# Designing a nanobody against a Rothia DUF7710 protein

The target is a DUF7710 domain-containing protein from Rothia.

Target sequence (possibly a single domain): MDELYIWVVQGSSASFPSAIFSSREKAVRWIEKYKISGILSKYPLDISIYDWAITQGLFKPKRDDQKTPGFIQSFSTVHIEDSQYVDGVEEG

Starting nanobody, numbered sequentially along the chain: QVQLAESGGGLVQPGGSLRLSCSASGGYLELYKMGWYRQAPGKQRELVASIGDITDPSTNYADSVKGRFTISRDNVEKRVYLEMNNLKPEDTAVYYCNARKPGALYWGQGTQVTVSS

Modelled complex:
Amino acid sequence: MDELYIWVVQGSSASFPSAIFSSREKAVRWIEKYKISGILSKYPLDISIYDWAITQGLFKPKRDDQKTPGFIQSFSTVHIEDSQYVDGVEEG
Amino acid sequence: QVQLAESGGGLVQPGGSLRLSCSASGGYLELYKMGWYRQAPGKQRELVASIGDITDPSTNYADSVKGRFTISRDNVEKRVYLEMNNLKPEDTAVYYCNARKPGALYWGQGTQVTVSS
């Protein structure tokens, strides 16, 4: 079974994502169409980043504070792919 | 959201040492890739050293500082350090720490390091 991913776009001045796409191509077309500035991120579907990192062998909780709701809801990893856009153009 | 503040900069003689500190407030520091960058007058900001997040804690150094500088982090005290030894005039710059995770990038205000006789 292949893992499913979604592509989330959050604008530079936004406090939340305004668009989610089933493929990178669809996200990029939308970003280019409206000349969006923001971050495009690839998220696994139906699994939190915390749980995903554990199943990928990227993280194992050791301390009790790493098992709290605050930590879990804040969890992130450099292994989540992201790309920055400025006025519809991907930046390095 | 994380707020960052650098300290420990100053004037030092060539061959001297400094320890920069970056304090963080908000969030869980271990979830961020941390870095030190520097910018000399008239130059672009450049990476000096980085240390990865809890999922990839590897360190990386610019060639010009390898063997002289060491990055480290203390996730309990929410601090990142840059130990700078054998300082040279070309290390003179404003040094910035940053914190990065998917969808987010935060910078400190910078601390000046001047290496001069």
């Amino acid at each position: 079974m292949d893992e499913l991913y979604i592509w989330v776009v959050q604008g530079s001045s936004a406090s939340f994502p305004s668009a989610i796409f089933s493929s990178r191509e669809k996200a990029v077309r939308w970003i280019e169409k409206y000349k969006i500035s923001g971050i495009l991120s690839k998220y696994p579907l139906d699994i939190s980043i915390y749980d995903w990192a554990i199943t990928q062998g990227l993280f194992k909780p050791k301390r009790d504070d790493q098992k709290t709701p605050g930590f879990i809801q804040s969890f992130s990893t450099v292994h989540i792919e992201d790309s920055q856009y400025v006025d519809g153009v991907e930046e390095g | 959201q994380v707020q960052l503040a650098e300290s420990g900069g100053g004037l030092v003689q060539p061959g001297g040492s400094l320890r920069l500190s970056c304090s963080a407030s908000g969030g869980y520091l271990e979830l961020y890739k941390m870095g030190w960058y520097r910018q000399a007058p008239g130059k672009q900001r450049e990476l000096v050293a980085s240390i990865g997040d809890i999922t990839d804690p590897s360190t990386n150094y610019a060639d010009s500082v390898k063997g002289r500088f060491t990055i480290s982090r203390d996730n309990v005290e929410k601090r990142v350090y840059l130990e700078m030894n054998n300082l040279k005039p070309e290390d003179t710059a404003v040094y910035y720490c940053n914190a990065r995770k998917p969808g987010a990038l935060y910078w400190g205000q910078g601390t000046q390091v001047t290496v001069s006789s």

All structures and binding outcomes here are computational predictions, and none has been measured.

## CDR2 and the target's central loop

Q: What do T55N and D56Y do together in the first round?

A: Predicted affinity falls sharply, and the starting design remains the baseline. In CDR2, T55 packs against the target's L58, F75 and T77 and hydrogen-bonds to T77, while D56 only grazes V78 and H79. The mutant cannot be placed reliably on the target, so its contacts are unknown and neither mutation can be singled out.

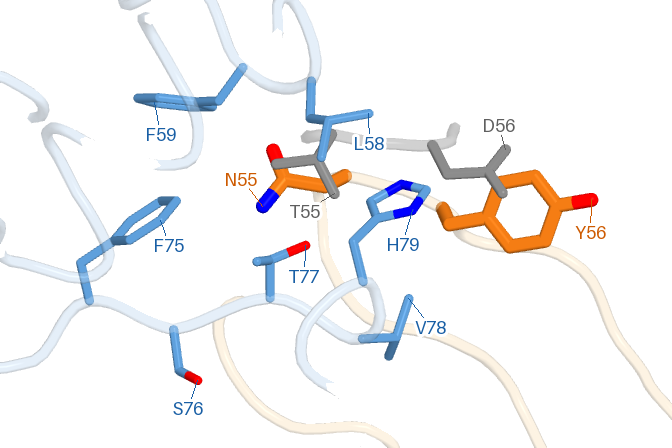
T55N and D56Y near the target's L58, F75, T77, V78 and H79, with old side chains gray, new ones orange and target residues blue. Only one of the repeated predictions is pictured each time, with dashes for its possible hydrogen bonds; a bond that most other predictions lack is treated as absent in the text.

## The flanking loops, CDR1 and CDR3

Q: How does L29F in CDR1 fare?

A: The nanobody is predicted to bind more tightly, and F29 joins the baseline. Neither leucine nor phenylalanine makes lasting contact with the target. Elsewhere, the binder's D53 gains packing on the target's T77 and K101 gains a hydrogen bond to its S74 backbone, while E30, P102 and G103 lose contacts. The ring may act indirectly by shaping CDR1.

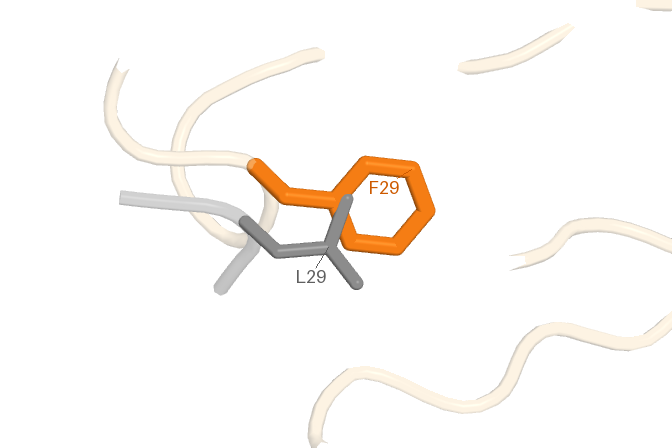
L29F, with no target residue close enough to be drawn.

Q: What follows from K101N in CDR3?

A: Predicted affinity rises, and N101 is carried forward. Lysine hydrogen-bonds to the backbone of the target's S74 and rests on S76, whereas the shorter, neutral asparagine only brushes I39, S76 and D82. The binder's L31 also loses its packing on the target's S74. These contacts do not explain the gain.

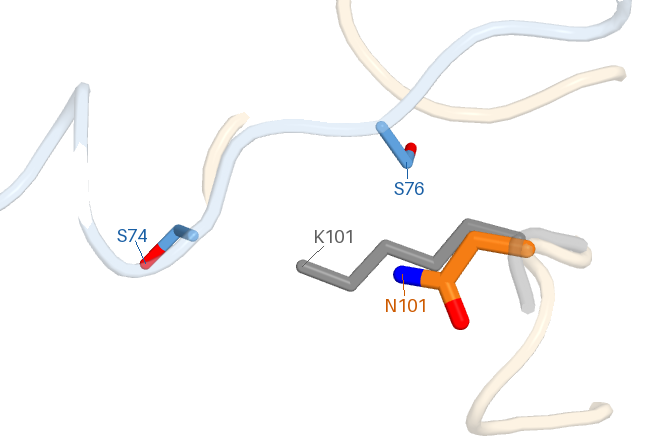
K101N beside the target's S74 and S76.

Q: What happens with E30L in CDR1?

A: The mutant is predicted to bind more weakly and is dropped. Glutamate forms a salt bridge with the target's R63 and packs on F71, although it also sits near the like-charged D65. Leucine hardly reaches R63 and has no charge to pair with it. The glutamate's contacts seem to outweigh any repulsion.

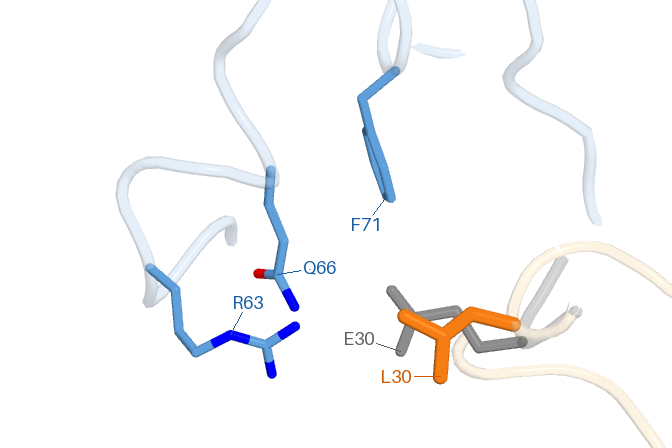
E30L with the target's R63, Q66 and F71.

Q: And E30S combined with R100A?

A: Predicted affinity falls, so the baseline stands. Two salt bridges disappear: binder E30 to target R63, and binder R100, in CDR3, to target D82. The serine just skims the target's F71, and the alanine makes no consistent contact. Losing charge pairs is a plausible cause, but the cost of R100A alone is unknown.

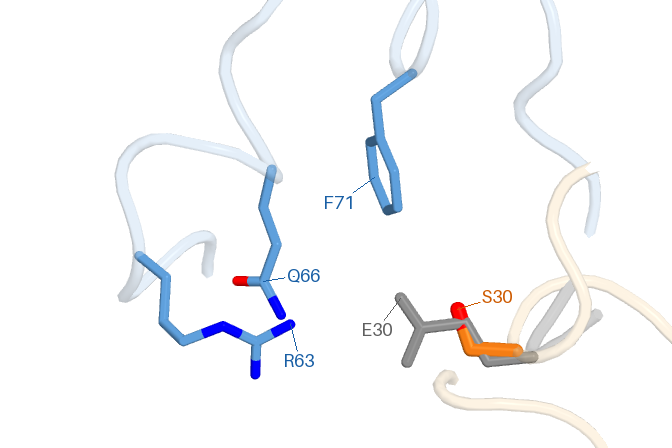
E30S with the target's R63, Q66 and F71.

## Around the target's F71 and V78

Q: How does the design respond to Y28K with D53Q?

A: A large drop in affinity is predicted, and both are discarded. In CDR1, Y28 lies against the target's helical G70, F71 and S74 and hydrogen-bonds to the F71 backbone; lysine keeps only a faint touch on G70 and S74. In CDR2, Q53 preserves the aspartate's packing on the target's T77 and V78, but its hydrogen bond moves from the V78 backbone to that of S76. Either the missing ring or the shifted bond could be responsible.

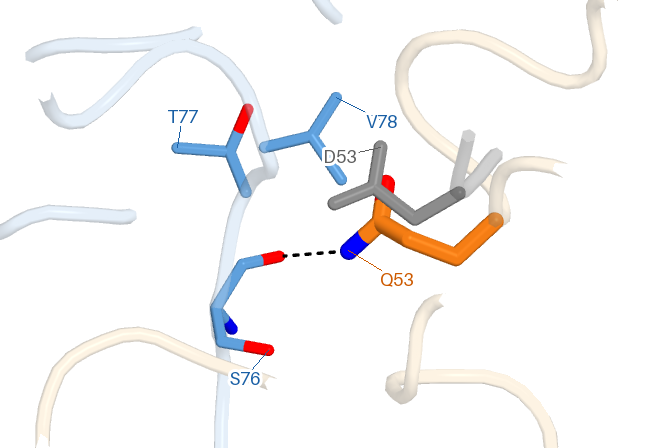
D53Q against the target's S76, T77 and V78.

Q: What is the effect of G103A in CDR3?

A: Predicted affinity is essentially unchanged, and the baseline keeps glycine. Both residues make only glancing contact with the target's Q10 and I39. There appears to be room for a methyl group, with little for it to do.

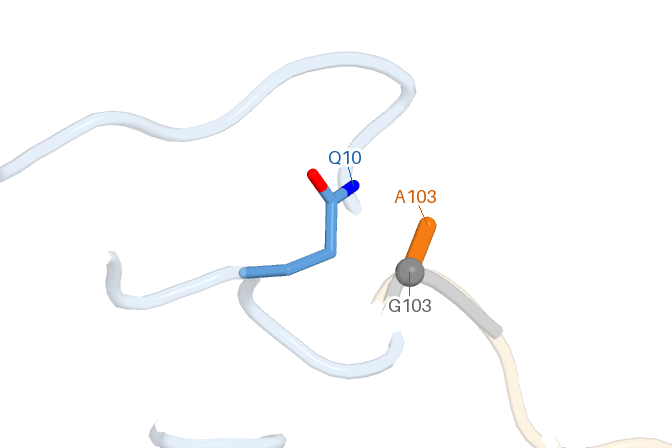
G103A near the target's Q10.

Q: Where does L31M in CDR1 lead?

A: Weaker binding is predicted, so leucine stays. Methionine retains the packing on the target's F71 and F75 and the backbone hydrogen bond to S76, and even adds S74. Over in CDR2, however, the binder's D56 loses hold of the target's V78 and H79. The local contacts do not explain the loss, though branched leucine may fit these aromatic rings better than a flexible chain.

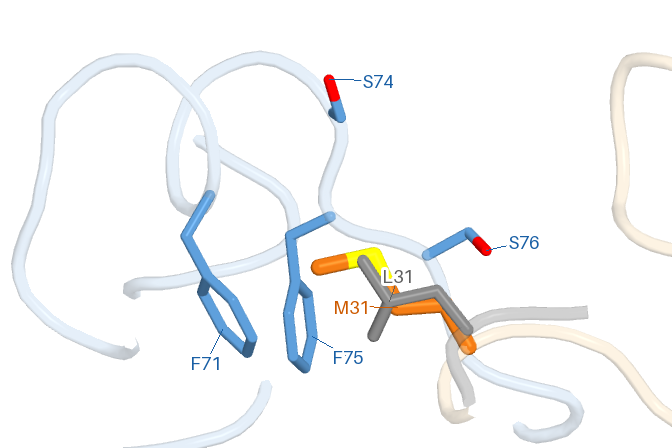
L31M among the target's F71, S74, F75 and S76.

Q: What comes of D53S in CDR2?

A: Predicted affinity drops steeply, and the mutation is rejected. Aspartate packs on the target's T77 and V78 and hydrogen-bonds to the V78 backbone. With serine, no dependable arrangement of the complex emerges. Serine may be too short to make that bond, and the earlier glutamine also missed it, suggesting a need for precise geometry.

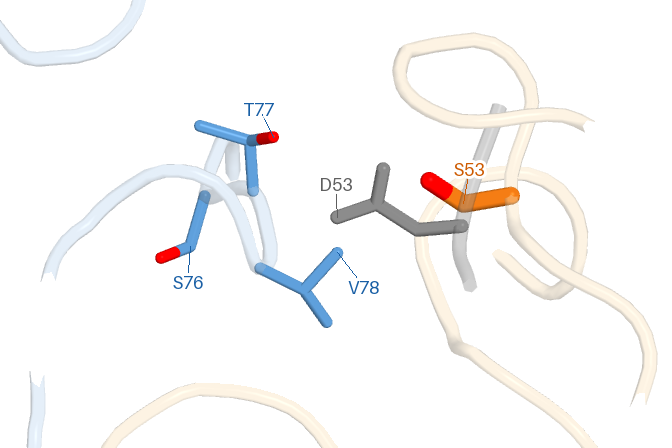
D53S by the target's S76, T77 and V78.

## The target's strands and the neighboring loop

Q: How does R100K compare with the baseline?

A: Predicted affinity holds about level, and arginine is retained. Lysine makes the same salt bridge to D82 on a target strand, which suggests that either long, positive side chain serves here.

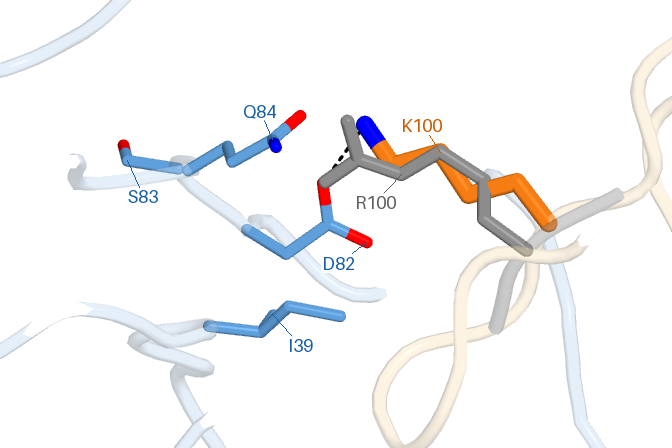
R100K facing the target's I39, D82, S83 and Q84.

Q: What does L31A do in CDR1?

A: The nanobody is predicted to bind far more weakly, leaving the baseline as it is. Leucine sits against the target's F71 and F75, while the alanine variant has no trustworthy modelled position. A methyl group probably cannot fill this hydrophobic space. Since methionine also fares worse, shape seems to matter along with size.

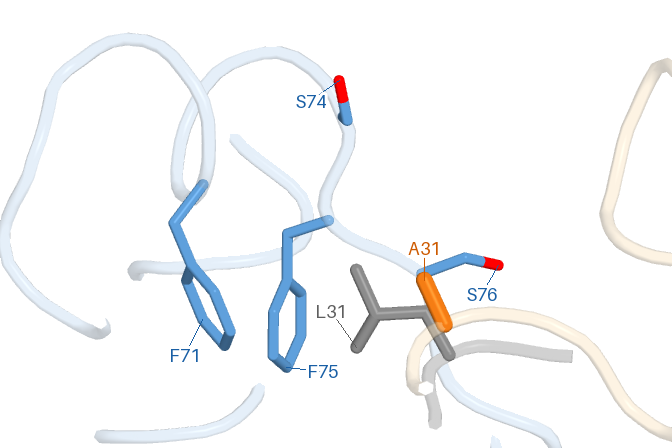
L31A among the target's F71, S74, F75 and S76.

Q: What results from G52S together with L105F?

A: Predicted affinity falls, and neither is kept. In CDR2, serine grazes the target's V78 much as glycine does. In CDR3, phenylalanine keeps the leucine's packing on the target's Q84 and adds I39. The contacts offer no clear reason for the decline, and either mutation could cause it.

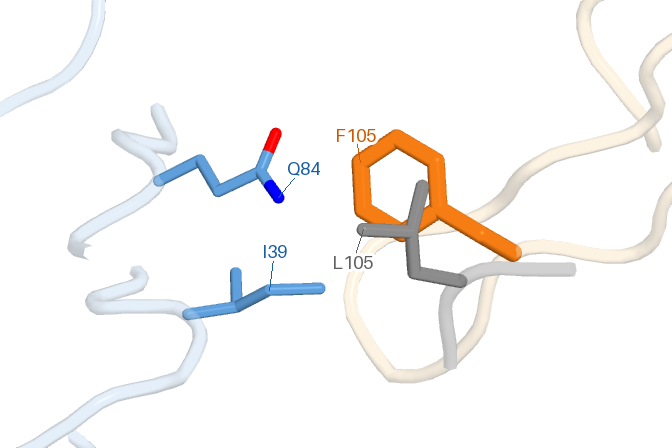
L105F next to the target's I39 and Q84.

Q: How do P102V and L105N perform as a pair?

A: Tighter binding is predicted, and both CDR3 mutations enter the baseline. Valine keeps the proline's packing on the target's Y43 and I80, extends it to I49, and makes backbone hydrogen bonds to S41 and S76. Unlike proline, it has a backbone NH to donate. N105 hydrogen-bonds to the target's polar Q84, where leucine only packs, while the binder's L31 loses its bond to the target's S76. Both mutations plausibly help, but their shares cannot be separated.

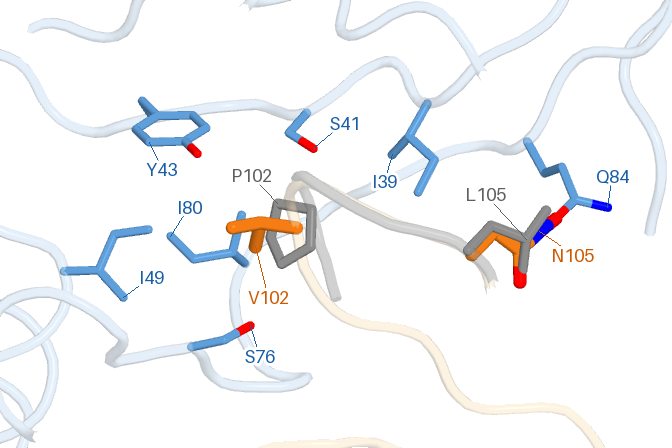
P102V and L105N with the target's S41, Y43, I49, S76, I80 and Q84.

## The target's F59 and the F75 to I80 loop

Q: What does T55Q bring to CDR2?

A: Predicted affinity falls a long way, so threonine remains. Glutamine keeps the packing on the target's F59, F75 and T77 and the hydrogen bond to T77, and adds one to the S76 backbone. Yet the binder's D53 comes away from the target's T77, and its I54 from F59. The longer side chain may displace these neighbors, which an extra hydrogen bond does not offset.

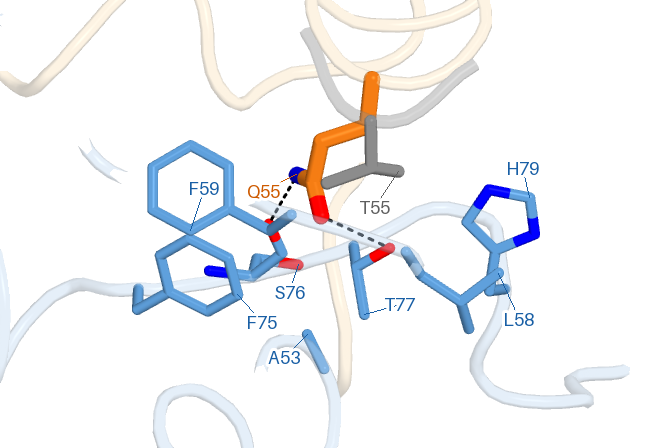
T55Q surrounded by the target's F59, F75, S76 and T77.

Q: And T55Y paired with V102L?

A: Much weaker binding is predicted, and the baseline is unchanged. Tyrosine keeps the target's F59 and hydrogen-bonds to Q66 but gives up F75 and T77, and the binder's D53 and I54 lose the same packing as in the previous round. L102 still meets the target's Y43, I49 and I80 and adds D82, but lacks both of valine's backbone bonds. Extra bulk at either position could be the cause.

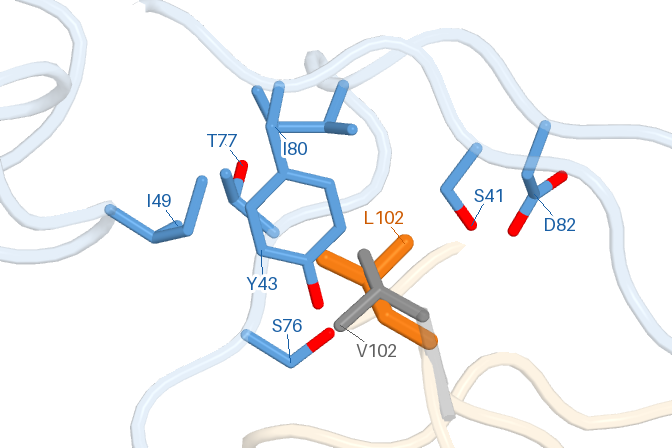
V102L with the target's S41, Y43, I49, S76, I80 and D82.

Q: How does G52R in CDR2 turn out?

A: Predicted affinity falls, and glycine stays. Arginine packs on the target's V78, which glycine scarcely meets, but the binder's D56 loses its own packing there. Together with the serine round, this hints that a side chain at position 52 disturbs CDR2.

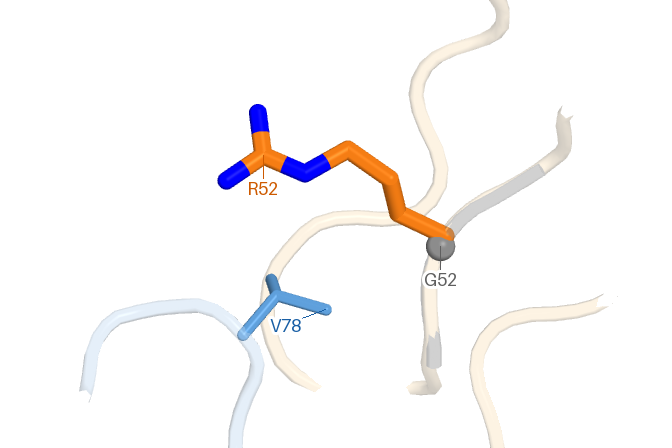
G52R beside the target's V78.

Q: What is the outcome of L31P in CDR1?

A: The mutant is predicted to bind much more weakly and is set aside. Proline touches the target's F75 and S76 but gives up leucine's contacts with F71 and S74. Farther off, the binder's V102 loses its packing on the target's I49 and its bond to S76. The short, rigid ring probably fills the space poorly and may distort the loop.

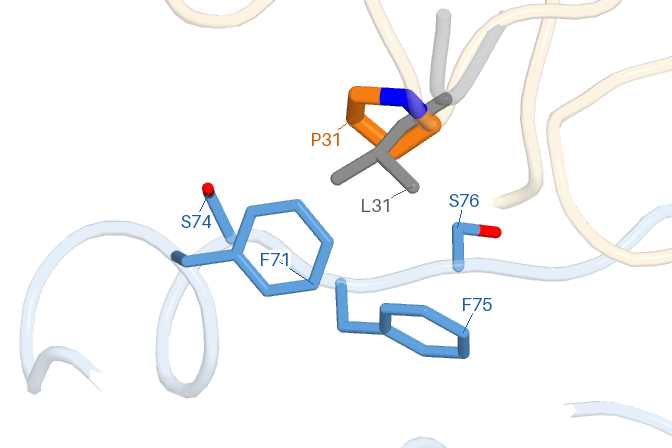
L31P among the target's F71, S74, F75 and S76.

## The whole interface

The best design carries L29F, K101N, P102V and L105N. It is predicted to bind far more tightly than the starting nanobody, with moderate confidence in the modelled interface.

Final sequence: QVQLAESGGGLVQPGGSLRLSCSASGGYFELYKMGWYRQAPGKQRELVASIGDITDPSTNYADSVKGRFTISRDNVEKRVYLEMNNLKPEDTAVYYCNARNVGANYWGQGTQVTVSS

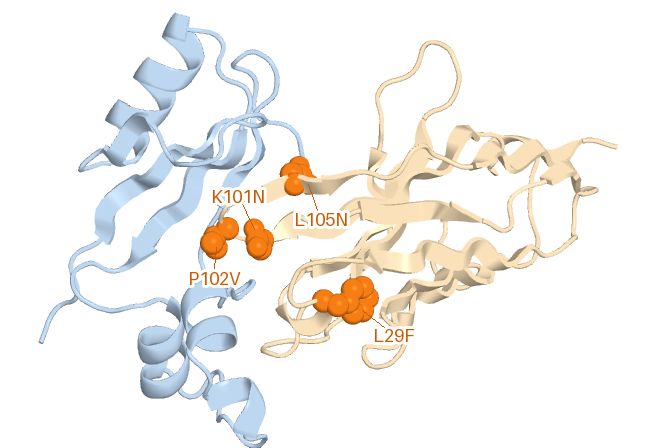
The final complex, with the target pale blue, the binder pale orange and side chains that differ from the start as orange spheres.

In CDR1, the predictions favor leucine at 31 against the target's F71 and F75, and glutamate at 30 paired with its R63. The binder's Y28 covers the adjoining helix, although it is never varied alone. Phenylalanine at 29 appears to help indirectly.

In CDR2, they favor compact residues fitted to the target's loop: aspartate at 53 bonding to the V78 backbone, threonine at 55 bonding to T77, and glycine at 52.

In CDR3, they favor asparagine over lysine at 101 and accept arginine or lysine at 100, opposite the target's D82. They also favor the pairing of valine at 102, against the target's Y43, I49 and I80, with asparagine at 105, bonding to its Q84.

The changes they disfavor are removing the charge at binder position 30, replacing leucine 31 with methionine, alanine or proline, shortening aspartate 53, and adding bulk at 52 or 55. A mutation that gains a contact of its own can still lower predicted affinity, particularly when its neighbors lose theirs.